Q: The target is the type IV secretion protein Rhs from an unclassified Sphingomonas, with this sequence: MTDDKNTRLLTIGELREAQWVYGPNIDFKSVIVHRGRYAFWQPATTAMAPDGEVYFPETIYLGDFSITPSAMSLLIHELAHVWQIQSGVWLKMTRLFEGGVYDYGELSLERKLQSYTVEQQASIIADWYLTRHRLKTQHGTASPETYETVVRRALPVKR

The starting design is an 86-residue minibinder: MKEEIMEELKKPGLSLEERLDKLFSYVESQKKQGKYPTYEEKKALLEVILGRKLPKSDFSPELLKSPEFKEKFEKLMEEYKKKQSQ

A model of the two together, with the target as the first chain:
């Protein structure tokens, strides 16, 4: 049982932004946001989503990440890992051997999103979110149209 | 440092899942210190946990992201657990 005083569901604003990105591809009711580290070795400046719940250490935790697109992109990144877990990916084992490779370079229309590493996938989705808000990407580059094409193939939504 | 993680992974009374979590935690901790364990080092630590050598083909990028991989690997781990109880 998690410490209920340090756990919460997504806020209305966070859910709105996350649904725009992920649509029906995540069961948001199962998502819990933790104020604190998953484990003692988790760095104070790094979020994690190791088992489908999201852990933000105190130094980066916000009561509502939807207050800015930059803050929301951090949550969008971690929700990619929730999506991966709910899709049947064994995130811990996959990440163990892929390593922490976040940078994807120039995004390729010819590659499926899932062919990138699990961290690259999260970077791609979060960077797409940033471009939607006219912000600079952090881990690679592509046109907004390329991001949308690659991401929506993996995360289809109605219309 | 590697010796310390080896002792932690071998402690009696840990479930397989607990040993795997310690391995995952160790690797993340090393990366945050600017130390990047190699693929072979990570595989060797996993092999310590399992008590056997693992073929490289079990960890192709395509397989690692497959939903079927987790199920296949869990079956392998259960077979290993049964052999260790003998």
């Amino acid at each position: 049982m998690t410490d209920d005083k340090n756990t919460r569901l997504l806020t209305i604003g966070e859910l709105r932004e996350a649904q725009w990105v992920y649509g029906p591809n995540i069961d948001f009711k199962s998502v819990i946001v933790h104020r604190g580290r998953y484990a003692f070795w988790q760095p104070a400046t790094t979020a994690m989503a190791p088992d489908g719940e999201v852990y933000f250490p105190e130094t980066i935790y916000l009561g509502d990440f939807s207050i800015t697109p930059s803050a929301m992109s951090l949550l969008i990144h971690e929700l990619a890992h929730v999506w991966q877990i709910q899709s049947g990916v064994w995130l811990k084992m996959t990440r163990l051997f892929e390593g922490g490779v976040y940078d994807y370079g120039e995004l390729s229309l010819e590659r499926k999103l899932q062919s990138y590493t699990v961290e690259q996938q999260a970077s791609i989705i979060a960077d797409w979110y940033l471009t939607r808000h006219r912000l600079k990407t952090q881990h690679g580059t592509a046109s907004p149209e390329t991001y949308e094409t690659v991401v929506r193939r993996a995360l289809p939504v109605k219309r | 440092m590697k010796e310390e993680i080896m002792e932690e992974l071998k402690k009696p009374g840990l479930s397989l899942e607990e040993r795997l979590d310690k391995l995952f935690s160790y690797v993340e901790s090393q990366k945050k210190q600017g130390k990047y364990p190699t693929y072979e080092e990570k595989k060797a630590l996993l092999e310590v946990i399992l008590g056997r050598k693992l073929p490289k083909s079990d960890f192709s990028p395509e397989l690692l992201k497959s939903p079927e991989f987790k199920e296949k690997f869990e079956k392998l781990m259960e077979e290993y657990k049964k052999k260790q109880s003998q």

A: Every structure and every change in binding described here is predicted, not measured.

Q: Would you expect M6K to help this binder engage the target?

A: Yes, it is predicted to help, and the variant becomes the incumbent. The starting design has no reliable placement on the target, and the new Lys6, in binder helix 1, makes no lasting contact, so contacts do not explain the gain.

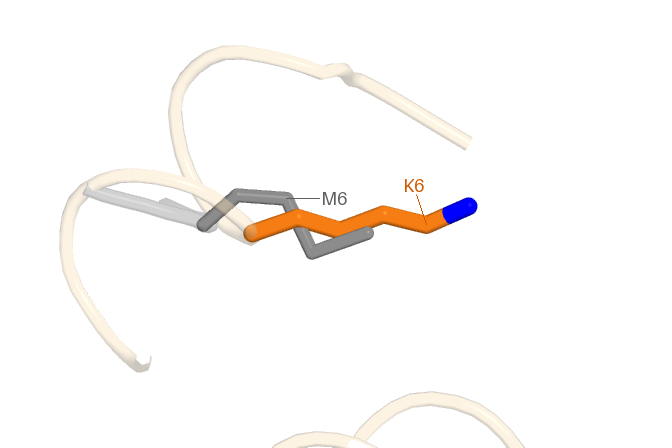
M6K, with the old binder overlaid on the new pose, the old side chain gray and the new orange; target residues, otherwise blue, are too distant to appear. Only one of the repeated predictions is pictured each time, with dashes for its possible hydrogen bonds; the text follows the consensus of the predictions, so the two can differ.

Q: Describe the change in predicted affinity resulting from F73E.

A: Predicted affinity falls sharply. Phe73, in binder helix 5, rests against target Met93, and with glutamate there the binder has no dependable pose. A charge is probably a poor partner for that nonpolar side chain. Phe73 stays.

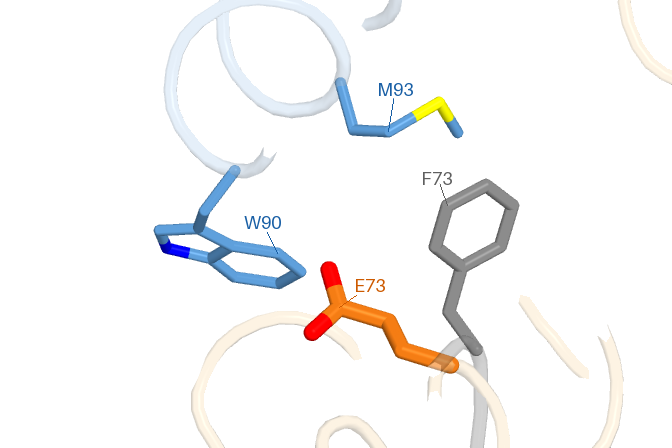
F73E overlaid on the earlier pose, beside target Trp90 and Met93.

Q: Is Y26I+K31Y tolerated without loss of affinity?

A: No, predicted affinity drops, and neither edit is kept. In binder helix 2, Tyr26 lies against target Trp41, while Lys31 hydrogen-bonds to the backbone of target Arg95 and Glu98 and touches Gly99 and Gly100. The variant cannot be placed reliably. Losing either the ring at 26 or the amine at 31 could be responsible.

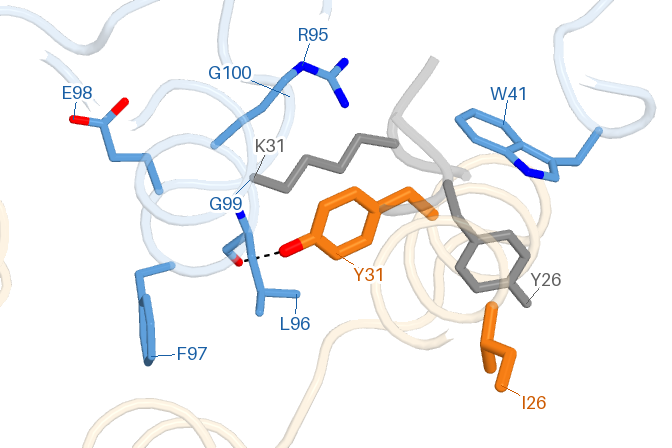
Y26I+K31Y with target Trp41 and the stretch from Arg95 to Gly100.

Q: Does V27M compromise recognition of the target?

A: Yes, predicted recognition suffers, so valine stays. Val27, in binder helix 2, meets target Leu96, whereas methionine leaves the pose uncertain. Both are hydrophobic, which suggests that the longer side chain fits this spot less well.

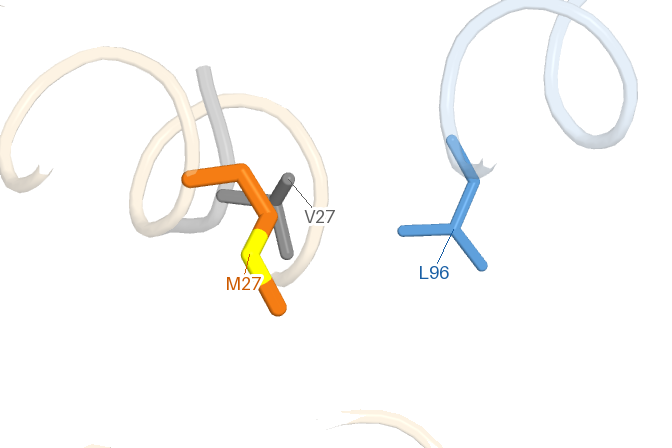
V27M overlaid on the earlier pose, beside target Leu96.

Q: Compare the F24M+E28W variant with the incumbent: which binds more tightly?

A: The incumbent, by a wide predicted margin, and it stays. In binder helix 2, Phe24 only grazes target Pro50, Lys92 and Leu96. Binder Glu28 touches target Met48 and sits near the similarly charged Glu119. Removing that repulsion might seem useful, yet the variant finds no clear pose. Tryptophan's bulk or the loss of the phenyl ring may be the cost, but this step cannot separate them.

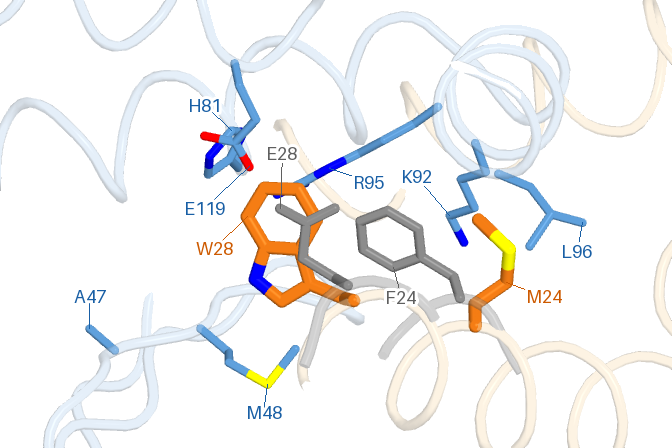
F24M+E28W overlaid on the earlier pose, with target residues including Met48, Lys92, Leu96 and Glu119.

Q: Tell me whether K31F leaves binding better or worse than the incumbent's.

A: Far worse, by prediction, so lysine stays. Phenylalanine cannot donate the hydrogen bonds that binder Lys31 makes to the backbone of target Arg95 and Glu98, and the pose becomes unreliable. That stretch of backbone seems to suit a flexible donor better than a ring.

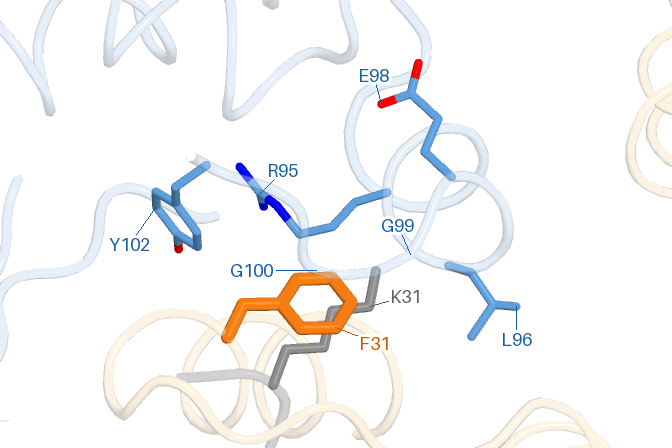
K31F with target Arg95, Leu96, Glu98, Gly99, Gly100 and Tyr102.

Q: Would you expect K42A to help the binder engage the target?

A: Yes, predicted engagement improves, and K42A joins the incumbent. Lys42, in binder helix 3, hydrogen-bonds to the backbone of target Leu96 and touches Phe97. Alanine gives up that bond but nestles against both residues, so a small nonpolar group may suit this greasy patch.

The pose also shifts, which may contribute. Binder Phe24, Glu28 and Tyr36 gain contacts with target Trp90, Trp41 and Gly99, respectively. Binder Glu4 and Glu8 leave target Phe40, and binder Ile5 leaves target Trp41.

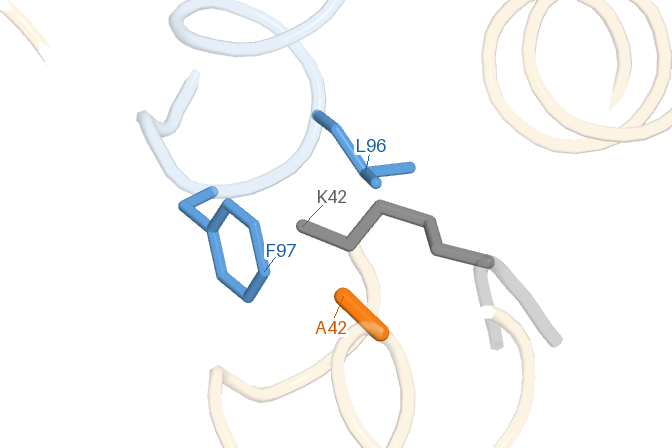
K42A beside target Leu96 and Phe97.

Q: How does predicted affinity change with P37A?

A: It falls steeply in the prediction, and proline stays. Pro37, in a binder loop, only brushes target Leu96, yet with alanine no trustworthy pose emerges. So light a contact hardly explains the loss; perhaps proline's rigidity helps position the neighboring helices.

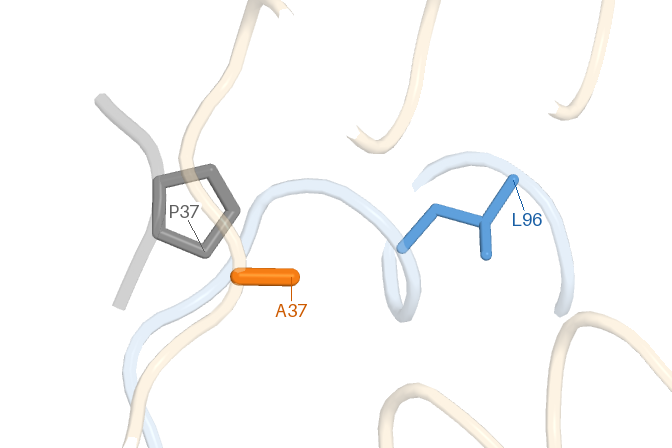
P37A beside target Leu96.

Q: Is K65R+K81R tolerated without loss of affinity?

A: Yes, and predicted affinity even improves greatly, so both edits are carried forward. Lys65, in binder helix 4, touches target Thr94 and forms a salt bridge with Glu98. Arginine keeps the bridge, hydrogen-bonds to the backbone of target Gln114, Ser115 and Tyr116, and lies along Ser115 through Val118. Elsewhere, binder Phe24 gains contact with target Leu96, and binder Pro67 with target Gly88.

Position 81, in binder helix 5, has no persistent contact before or after. That points toward Arg65, whose guanidinium group can serve several acceptors at once, though the paired edits leave the credit unproven.

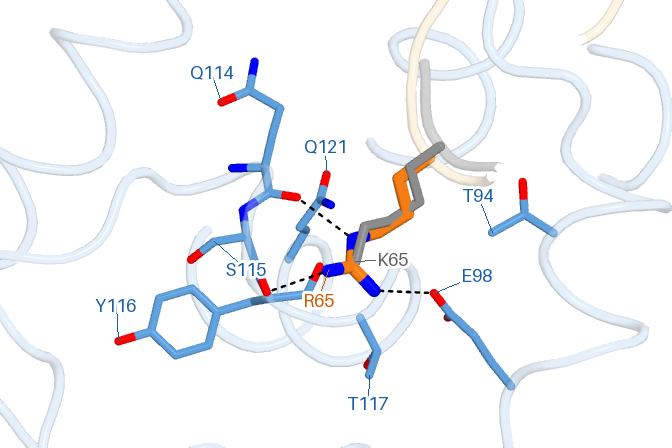
K65R with target Thr94, Glu98, Gln114 through Thr117, and Gln121.

Q: Does K32A compromise recognition of the target?

A: No, predicted recognition improves, and this becomes the incumbent. Lys32, in binder helix 2, touches target Trp41 and Pro43, while alanine keeps only Pro43. Losing a contact does not explain a gain, but alanine favors helices and may spare this nonpolar surface a nearby charge.

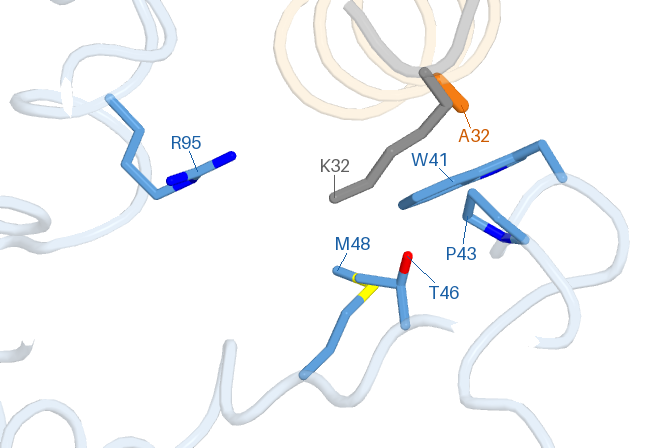
K32A with target Trp41, Pro43, Thr46, Met48 and Arg95.

Q: Which binds more tightly, the Y36L variant or the incumbent?

A: The incumbent is predicted to, so tyrosine stays. Tyr36, in a binder loop, covers target Gly99 and Gly100, but leucine reaches only Gly99. Glycines leave the backbone accessible, and a flat ring probably covers it better than a branched side chain.

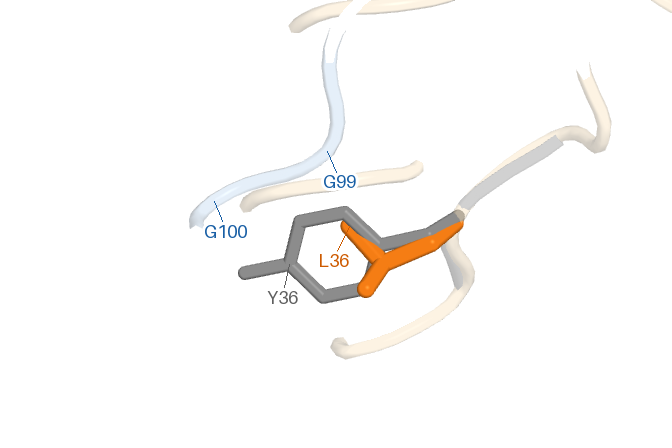
Y36L beside target Gly99 and Gly100.

Q: Does R65L leave binding better or worse than the incumbent's?

A: Much worse, as modelled, and the edit is dropped. Leucine can supply neither binder Arg65's salt bridge to target Glu98 nor its hydrogen bonds to the target backbone, and the pose is no longer well defined. Hydrophobic bulk alone appears insufficient here.

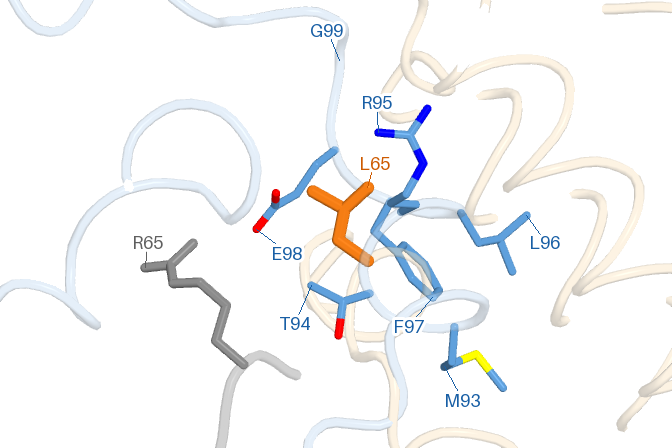
R65L overlaid on the earlier pose, with target Met93 through Gly99.

Q: Would you expect K31E to help engagement?

A: No, it is expected to hinder engagement, so lysine stays. Binder Lys31 sits near the positive charge of target Arg95, and glutamate turns that repulsion into a salt bridge. However, the hydrogen bonds to the backbone of target Arg95 and Glu98 disappear, and binder Glu28 loses its own bridge to that arginine. Together with the aromatic replacements, this suggests that lysine's backbone bonds are worth the awkward charge pairing.

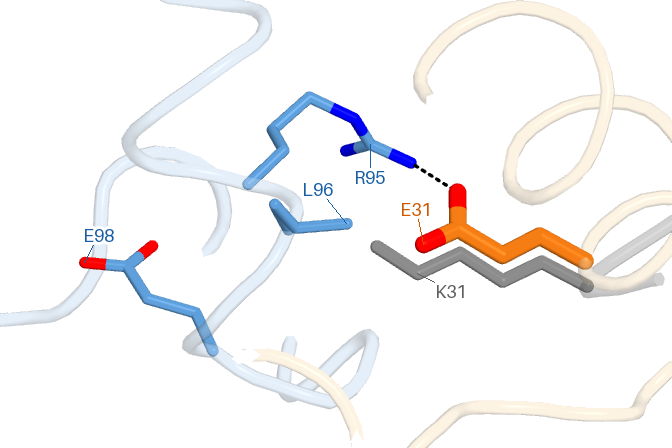
K31E with target Arg95, Leu96 and Glu98.

Q: Describe what A32W+R65N does to predicted affinity.

A: Predicted affinity falls a long way, and neither edit is kept. Binder Trp32 adds target Trp41 and Thr46 to alanine's contact with Pro43. The short Asn65, however, loses arginine's salt bridge and backbone bonds, merely skimming target residues such as Glu98, Gln114 and Tyr116. Binder Phe69 also loses target Trp90. The missing arginine is a plausible cause, but tryptophan's own effect is unknown.

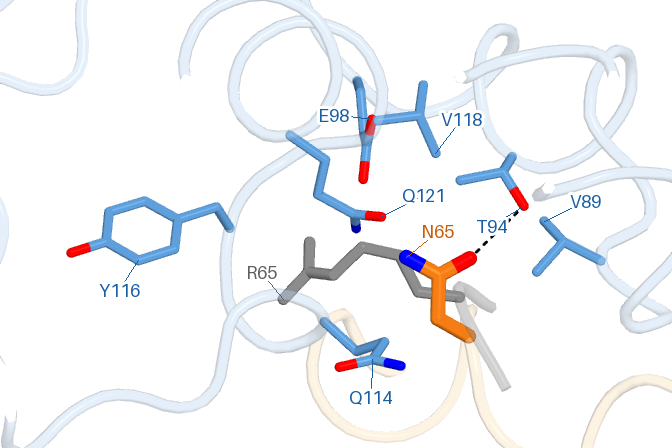
R65N with target residues including Thr94, Glu98, Gln114, Tyr116 and Val118.

Q: Is R65Y tolerated without loss of affinity?

A: No, the predicted loss is large, and arginine stays. Binder Tyr65 still touches target Thr94, Glu98, Gln114, Thr117 and Val118, and hydrogen-bonds to Glu98 and the backbone of Tyr116 and Val118. It lacks the salt bridge, though, and the backbone bonds to target Gln114 and Ser115. As with leucine and asparagine, a neutral side chain seems unable to stand in for the positive one.

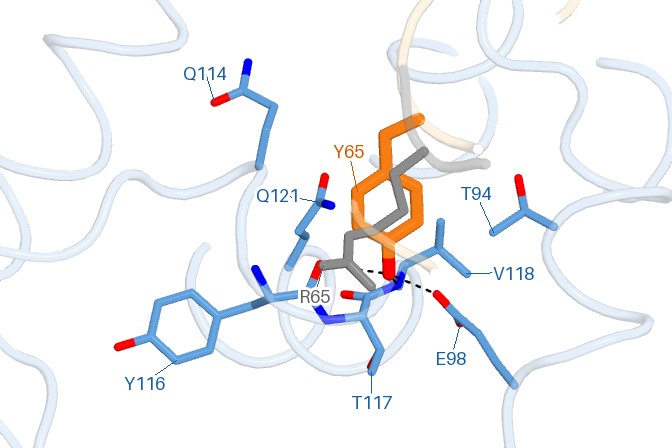
R65Y with target residues including Thr94, Glu98, Gln114, Tyr116 and Val118.

Q: Which design is best overall?

A: The one carrying M6K+K32A+K42A+K65R+K81R, which is predicted to bind far better than the start and has a confidently modelled interface: MKEEIKEELKKPGLSLEERLDKLFSYVESQKAQGKYPTYEEAKALLEVILGRKLPKSDFSPELLRSPEFKEKFEKLMEEYRKKQSQ

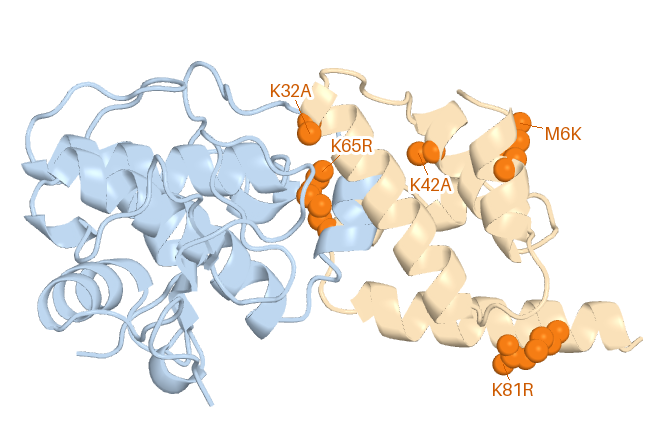
The whole final complex, with the target pale blue, the binder pale orange and side chains that differ from the start as orange spheres.

Q: What does this target want from a binder?

A: The predictions favor a hydrophobic face over target Trp90, Met93, Leu96 and Phe97. Binder Phe24, Phe69 and Phe73 cover the first two, Leu23 and the compact Val27 meet target Leu96, and binder Tyr39, Leu46 and Phe59 meet target Phe97. Several of these rest on modelled contacts alone.

Around that face, they favor long, positive hydrogen-bond donors: binder Arg65 for target Glu98 and the backbone from Gln114 to Tyr116, and binder Lys31 for the backbone of target Arg95 and Glu98. Binder Glu28 pairs with the charge of target Arg95. The binder also fares better with small alanines at 32 and 42, tyrosine's ring at 36 and proline at 37.

They disfavor a negative charge at binder position 73, a longer side chain at 27, aromatic or acidic residues at 31, and neutral replacements at 65, even one that makes new contacts.